Biochemist: The target is Nucleoid-associated protein EYO12_01235 from Candidatus Saccharibacteria, and the binder is a nanobody. Each chain is numbered sequentially from its first residue.

Target sequence: MSKFDQAKMVMQMRKVQKQLAKTVVEVEAGEGAVKIQMTGEQKVKNVEIDPEKVDIENIGELEDWLKDAFRDAIKNSQAEAAEKMKPFLGGGGLGNLGL

Starting nanobody: QVQLVESGGGLVQPGGSLRLSCAASGSDFRYRPRGWYRQAPGKQRELVAHIFNKSNLEYADSVKGRFTISRDNAKNTVYLQMNSLKPEDTAVYYCNEGPRYRYRVGGKWTPATDSWGQGTQVTVSS

Backbone model:
Amino acid sequence: MSKFDQAKMVMQMRKVQKQLAKTVVEVEAGEGAVKIQMTGEQKVKNVEIDPEKVDIENIGELEDWLKDAFRDAIKNSQAEAAEKMKPFLGGGGLGNLGL
Amino acid sequence: QVQLVESGGGLVQPGGSLRLSCAASGSDFRYRPRGWYRQAPGKQRELVAHIFNKSNLEYADSVKGRFTISRDNAKNTVYLQMNSLKPEDTAVYYCNEGPRYRYRVGGKWTPATDSWGQGTQVTVSS
């Protein structure tokens, strides 16, 4: 791989990183009780809770939902990043980025 | 795969009561909304009642005050208590389980993936 080809790849990867920073992954759980917004770089932008949809006598339920919603937001953000990085992965596939 | 099994349907006189049950298996039931829909012959399927938790539930206007939805997560079962039944309540009643989460990337929502039971017939006949 030439130095020109390496520089071109780095520039294209920076472009993808900027696109990921602008990408918003939104997760909605509990039939609208919880909304989380996260970027493609896994930066949390917003958390909204609708108090009319929460059973305040069972806050543990809300805590469980927040935990699971954040896990899903991270997973989907990682999937978005993996999809956008796909053109830069040769025959080794997406696994080479995470190994 | 989730499996939803309805029971409790039947023939009843106007003013009578029935209790429908919907047992579910193969799913994490604590985090999924449940509902009852109905479809009369020649009509579209319509929402009857929907429950997520005690603070997050909804009824169709036509059944408010007469029907009560509840869920028992330990038994993986949702119930519909139907009181003051009318002939217009005659339909096949379907149990529904909605998605655990919805997510959106770039303004594009993921498709909803509901699960449905086979239905139970409720007939209210004078």

All structures and binding changes discussed here are computed from models, so each is a prediction and not a measurement. Trial 1 is R104W, in CDR3 of the binder. What happens?

Structural biologist: Predicted affinity falls. In the incumbent, R104 lies against the target's E26, forms a salt bridge with it and pairs with it backbone to backbone. The model finds no reliable placement for the tryptophan variant, so its new contacts can't be read. A likely reason is charge: tryptophan cannot form a salt bridge with an acid.

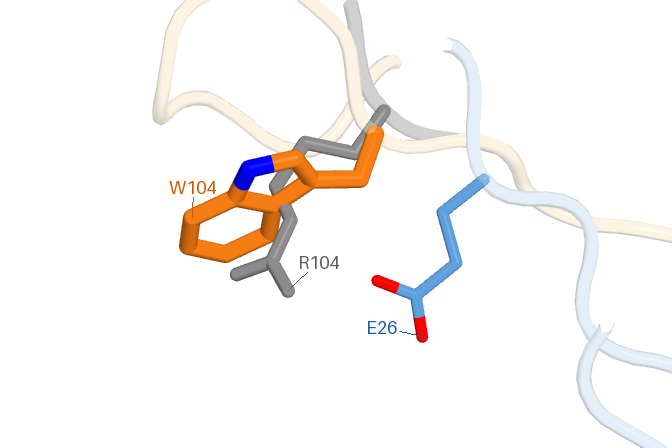
Close-up of R104W, with the old side chain in gray, the new one in orange and the target's E26 in blue. Each close-up shows one of several predicted models, with close polar atoms joined by dashes; the text goes by what most predictions agree on, which may be fewer bonds.

Biochemist: The starting design remains the incumbent, then. Trial 2 is N56T, in CDR2.

Structural biologist: Predicted affinity falls here too. N56 hydrogen-bonds through its side chain to the backbone of the target's G30 and touches K53. The threonine variant gets no trustworthy pose. Threonine is shorter and lacks the amide, which may leave it poorly suited to the same bond.

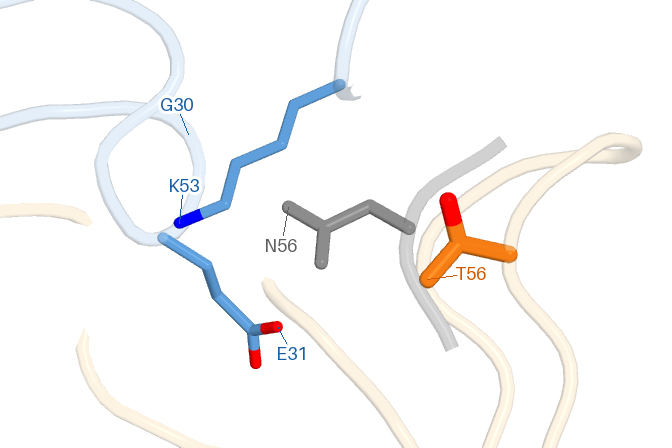
Close-up of N56T with the target's G30, E31 and K53.

Biochemist: The incumbent is unchanged. Trial 3 is S55R, right beside that position in CDR2.

Structural biologist: Predicted affinity holds steady. S55 only grazes the target's E52, K53, V54 and D55, whereas R55 settles against K53 and D55. Arginine should be attracted to D55 but repelled by K53, so the two effects may roughly cancel.

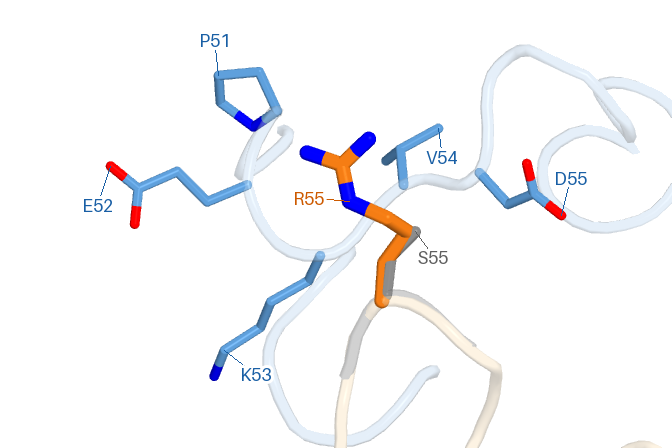
Close-up of S55R with the target's P51, E52, K53, V54 and D55.

Biochemist: With no gain, S55 stays. Trial 4 joins two mutations, Y31E in CDR1 and Y101V in CDR3.

Structural biologist: Predicted affinity is essentially unchanged. Y31 had rested on the target's D64 and W65; E31 instead sits near E61, a like charge. Y101 had touched V27, A29 and D72, and V101 now meets D68 and D72. The binder's H50 also loses its contact with the target's E31, and R102 its salt bridge with E28. Those losses would lead one to expect a drop in predicted affinity, so the contacts don't explain the flat result.

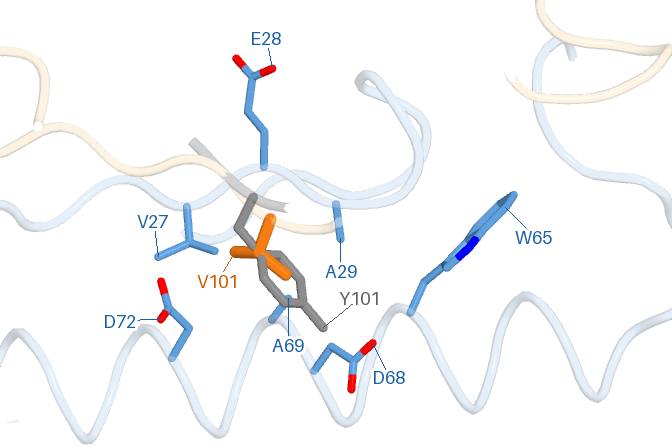
Close-up of Y101V from the double mutant, with the target's V27, E28, A29, W65, D68, A69 and D72.

Biochemist: Neither mutation is kept. Trial 5 is R30M+Y103Q, one change in CDR1 and one in CDR3.

Structural biologist: Predicted affinity falls, and the pose is not reliable. Before the change, R30 is only marginally in contact with the target's D64, while Y103 lies against V27 and N76. The pair removes a positive charge near an acid and an aromatic ring from the interface. Either loss could matter, and this trial cannot separate them.

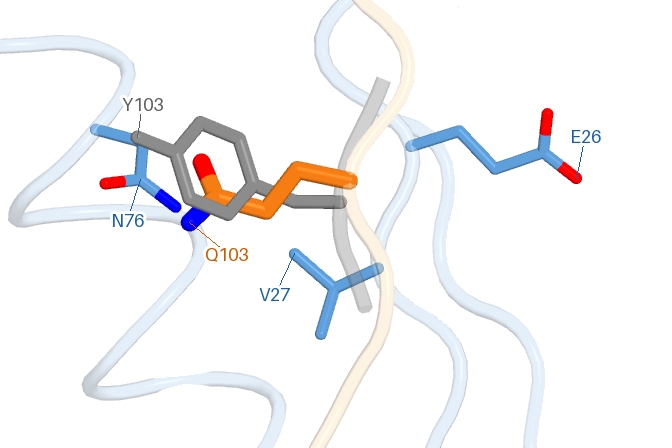
Close-up of Y103Q from the double mutant, with the target's E26, V27 and N76.

Biochemist: Both are dropped. Trial 6 is P33I, in CDR1.

Structural biologist: Predicted affinity stays level, but the binder docks differently. P33 touches the target's E31; in the new pose, I33 meets K22 and V24. Isoleucine's greasy side chain may favor the contact with V24. Because the pose has moved, the result says little about how isoleucine would do in the original one.

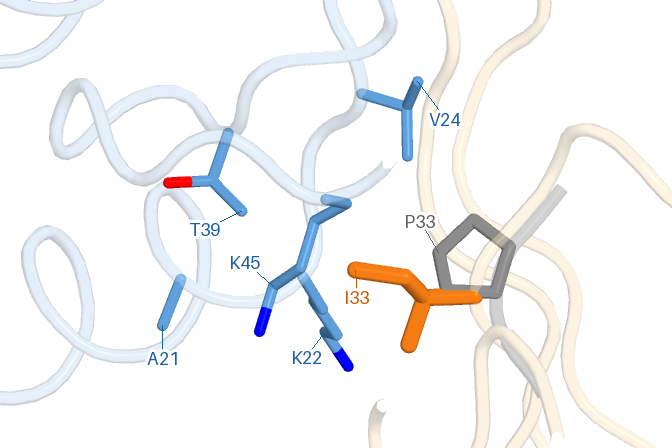
Close-up of P33I, the old binder laid onto the new pose, with the target's A21, K22, V24, T39 and K45.

Biochemist: P33 remains in the incumbent. Trial 7 is R100Y, in CDR3.

Structural biologist: Predicted affinity falls. R100 makes a salt bridge with the target's D68, and the model cannot place the tyrosine variant with confidence. Tyrosine is neutral, so the loss of charge opposite an acid is the probable cause.

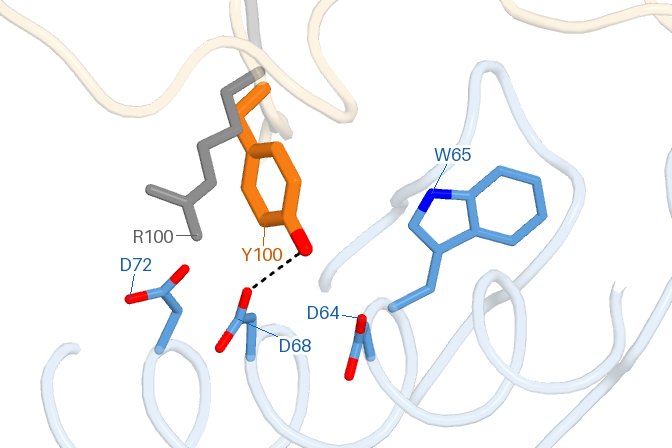
Close-up of R100Y with the target's D64, W65, D68 and D72.

Biochemist: R100 stays. Trial 8 is N53G+Y101R, spanning CDR2 and CDR3.

Structural biologist: Predicted affinity falls, with no dependable pose. N53 hydrogen-bonds to the target's E61, and glycine has no side chain to do that. Y101 touches V27, A29 and D72. An arginine might seem welcome near D72, but its own effect can't be separated from that of N53G here.

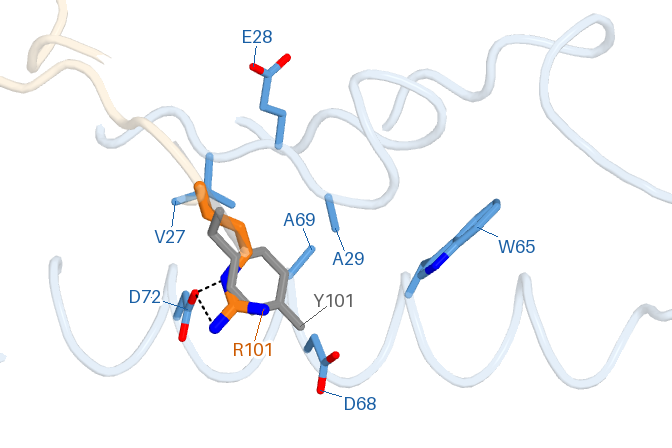
Close-up of Y101R from the double mutant, with the target's V27, E28, A29, W65, D68, A69 and D72.

Biochemist: The incumbent still has N53 and Y101. Trial 9 returns to CDR1 with P33Y.

Structural biologist: Predicted affinity falls. The compact proline rests on the target's E31, and the model is unsure where the tyrosine variant goes. Size is a plausible problem: tyrosine is much bulkier, and even isoleucine came with a shifted pose.

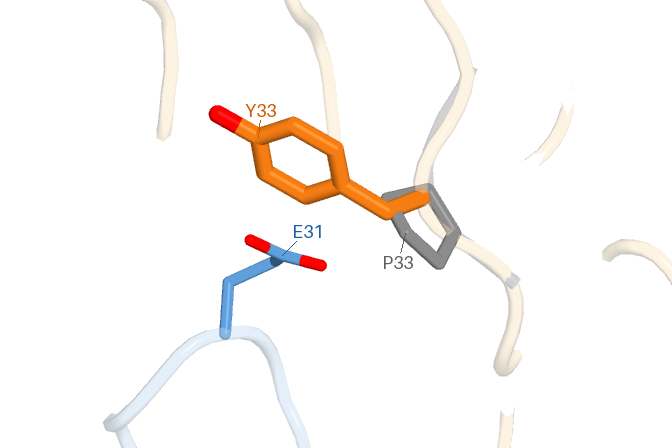
Close-up of P33Y, the variant laid onto the earlier design's pose, with the target's E31.

Biochemist: Proline is retained. Trial 10 is R102Y, in CDR3.

Structural biologist: Predicted affinity falls. R102 pairs backbone to backbone with the target's E28 and adds a salt bridge to it. The tyrosine variant yields no firm pose. Removing a positive charge beside an acid may contribute, though trial 4 lost this same salt bridge without a predicted penalty, so that is unlikely to be the whole story.

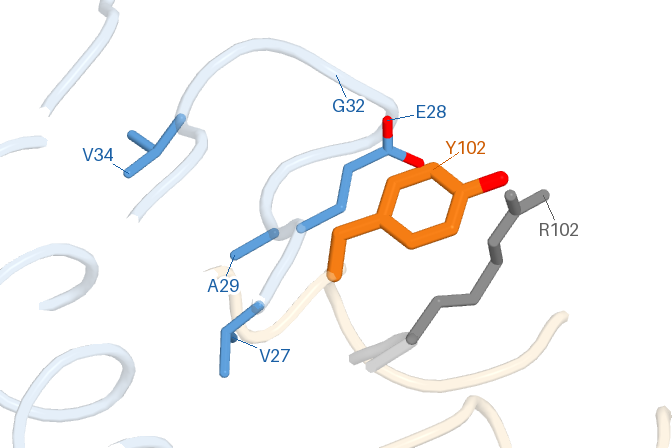
Close-up of R102Y, the variant laid onto the earlier design's pose, with the target's V27, E28, A29, G32 and V34.

Biochemist: R102 stays put. Trial 11 is G106I, near the end of the CDR3 contact stretch.

Structural biologist: Predicted affinity falls, again without a confident placement. G106 has only a slight contact with the target's V24. Isoleucine adds a bulky side chain where there was none, and crowding is a reasonable guess.

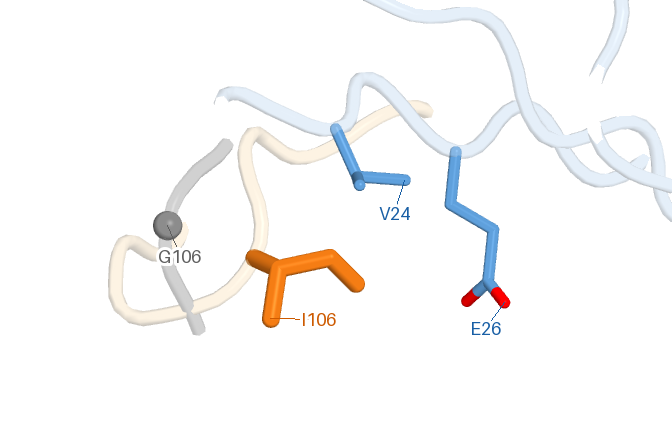
Close-up of G106I with the target's V24 and E26.

Biochemist: Glycine is kept. Trial 12 tests Y101V alone.

Structural biologist: Predicted affinity is about level. V101 keeps contact with the target's V27 and D72, gives up A29 and gains D68, while R102 loses its salt bridge with E28. Valine is smaller than tyrosine but still nonpolar, which may be enough to hold the position.

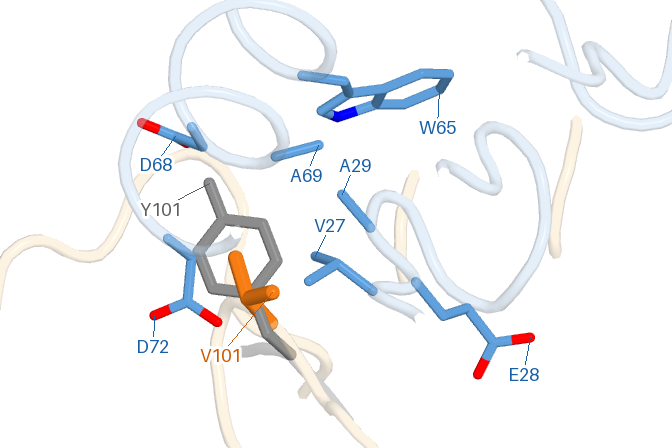
Close-up of Y101V with the target's V27, E28, A29, W65, D68, A69 and D72.

Biochemist: So Y101 remains. Trial 13 is N53A, in CDR2.

Structural biologist: Predicted affinity falls, and the pose is uncertain. Alanine cannot replace the side-chain hydrogen bond from N53 to the target's E61. That is the likeliest reason, and it fits the earlier double mutant with glycine here.

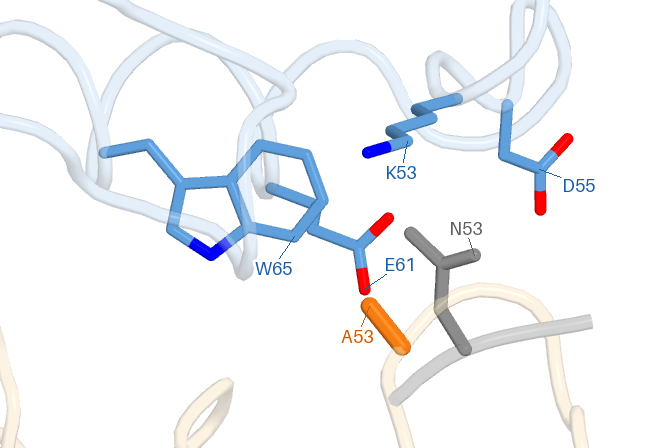
Close-up of N53A with the target's K53, D55, E61 and W65.

Biochemist: N53 stays. Trial 14 is Y101L.

Structural biologist: Predicted affinity rises sharply, and Y101L becomes part of the incumbent. L101 touches the target's A29, D68 and D72, giving up the V27 contact. Elsewhere, the binder's R102 now lies against E28 and W109 against E26. Leucine is nonpolar like valine but larger, so it may fill the space better; the contacts alone don't account for so large a gain.

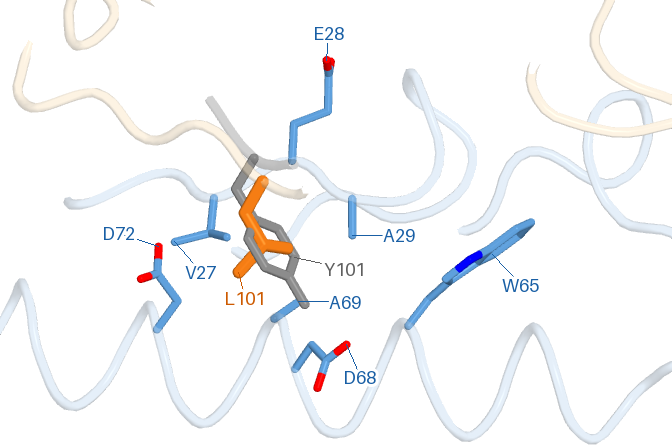
Close-up of Y101L with the target's V27, E28, A29, W65, D68, A69 and D72.

Biochemist: With L101 carried forward, trial 15 adds Y31W+F52L, in CDR1 and CDR2.

Structural biologist: Predicted affinity rises again, and both mutations are carried forward. Y31 touched and hydrogen-bonded D64 of the target. W31 keeps both interactions, adds contact with E61 and makes a backbone hydrogen bond to W65. L52 keeps G30 and W65 but loses E31. Nearby, H50 gains a hydrogen bond to E31 and N53 one to the backbone of K53, while K54 loses its salt bridge with D55. Tryptophan's larger aromatic surface may help, but the pair was never split, so neither mutation earns the credit alone.

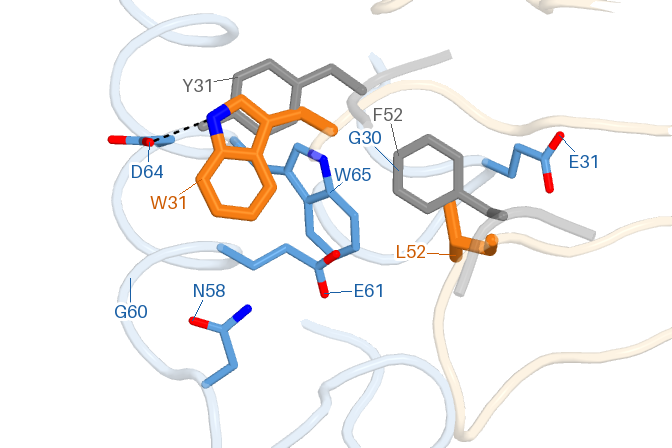
Close-up of Y31W and F52L with the target's G30, E31, N58, G60, E61, D64 and W65.

Biochemist: The incumbent now holds W31, L52 and L101. Trial 16 adds Y103R.

Structural biologist: Predicted affinity rises, and R103 joins the incumbent. Y103 touched the target's V27 and N76 and hydrogen-bonded N76. R103 keeps that bond, exchanges V27 for V25 and forms a salt bridge with D72. The binder's F29 also gains contacts with D64, W65 and D68, although L101 loses A29 and D68. The new charge pairing is the simplest explanation.

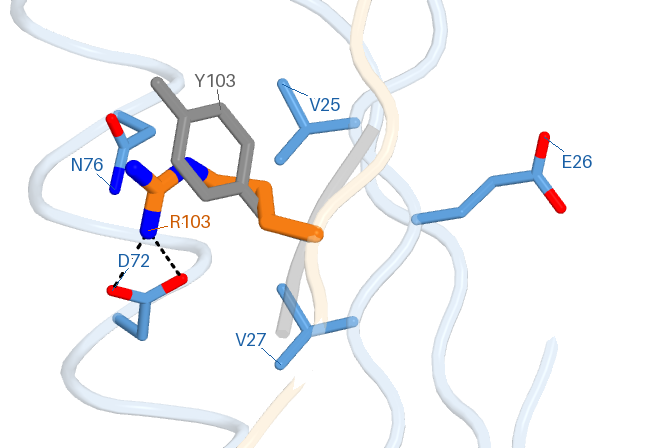
Close-up of Y103R with the target's V25, E26, V27, D72 and N76.

Biochemist: Trial 17 applies N56T+R104W to that improved incumbent.

Structural biologist: Predicted affinity falls sharply, so neither is adopted. N56 was hydrogen-bonding to the backbone of the target's E52 and K53, and T56 merely brushes them. W104 keeps its backbone pairing and contact with E26 but loses the salt bridge. F29 also loses D64 and D68, and G106 its backbone pairing with V24. The missing polar and charged interactions probably contribute, in shares this pair can't reveal. Each mutation had also lowered predicted affinity alone, in the starting design.

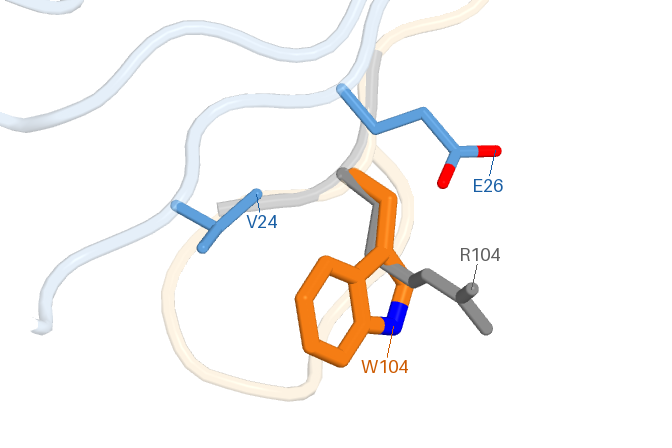
Close-up of R104W from the double mutant, with the target's V24 and E26.

Biochemist: Which design finishes best?

Structural biologist: The incumbent from trial 16, carrying Y31W, F52L, Y101L and Y103R. Its predicted affinity is far above the start's, and its modelled interface is confident.

Final nanobody: QVQLVESGGGLVQPGGSLRLSCAASGSDFRWRPRGWYRQAPGKQRELVAHILNKSNLEYADSVKGRFTISRDNAKNTVYLQMNSLKPEDTAVYYCNEGPRLRRRVGGKWTPATDSWGQGTQVTVSS

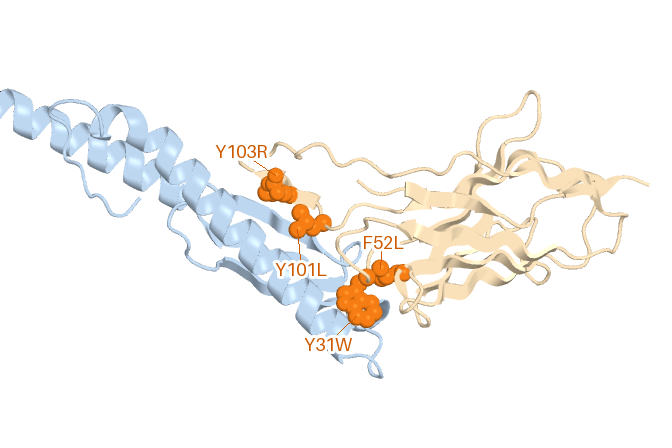
The whole final complex, with the target in pale blue, the binder in pale orange and the side chains that differ from the start as orange spheres.

Biochemist: What does this target want from a binder?

Structural biologist: The predictions favor positive charge facing its acidic residues. In CDR3, that means arginine at 100 for D68, at 103 for D72 and at 104 for E26. Arginine at 102 is also favored over tyrosine, though its salt bridge with E28 seems dispensable. Position 101 wants a nonpolar side chain, with leucine predicted well ahead of valine or tyrosine; arginine there was tried only alongside N53G, so it remains unresolved.

In CDR2, asparagine is favored at 53 and 56 for its side-chain hydrogen bonds, while 55 tolerates either serine or arginine. Tryptophan at 31 and leucine at 52 are favored as a pair. The predictions also favor keeping 33 compact with proline and 106 small with glycine.

What to avoid, on the same evidence, is neutral replacements for the arginines at 100 and 104, trimming N53, threonine at 56, and added bulk at 33 or 106.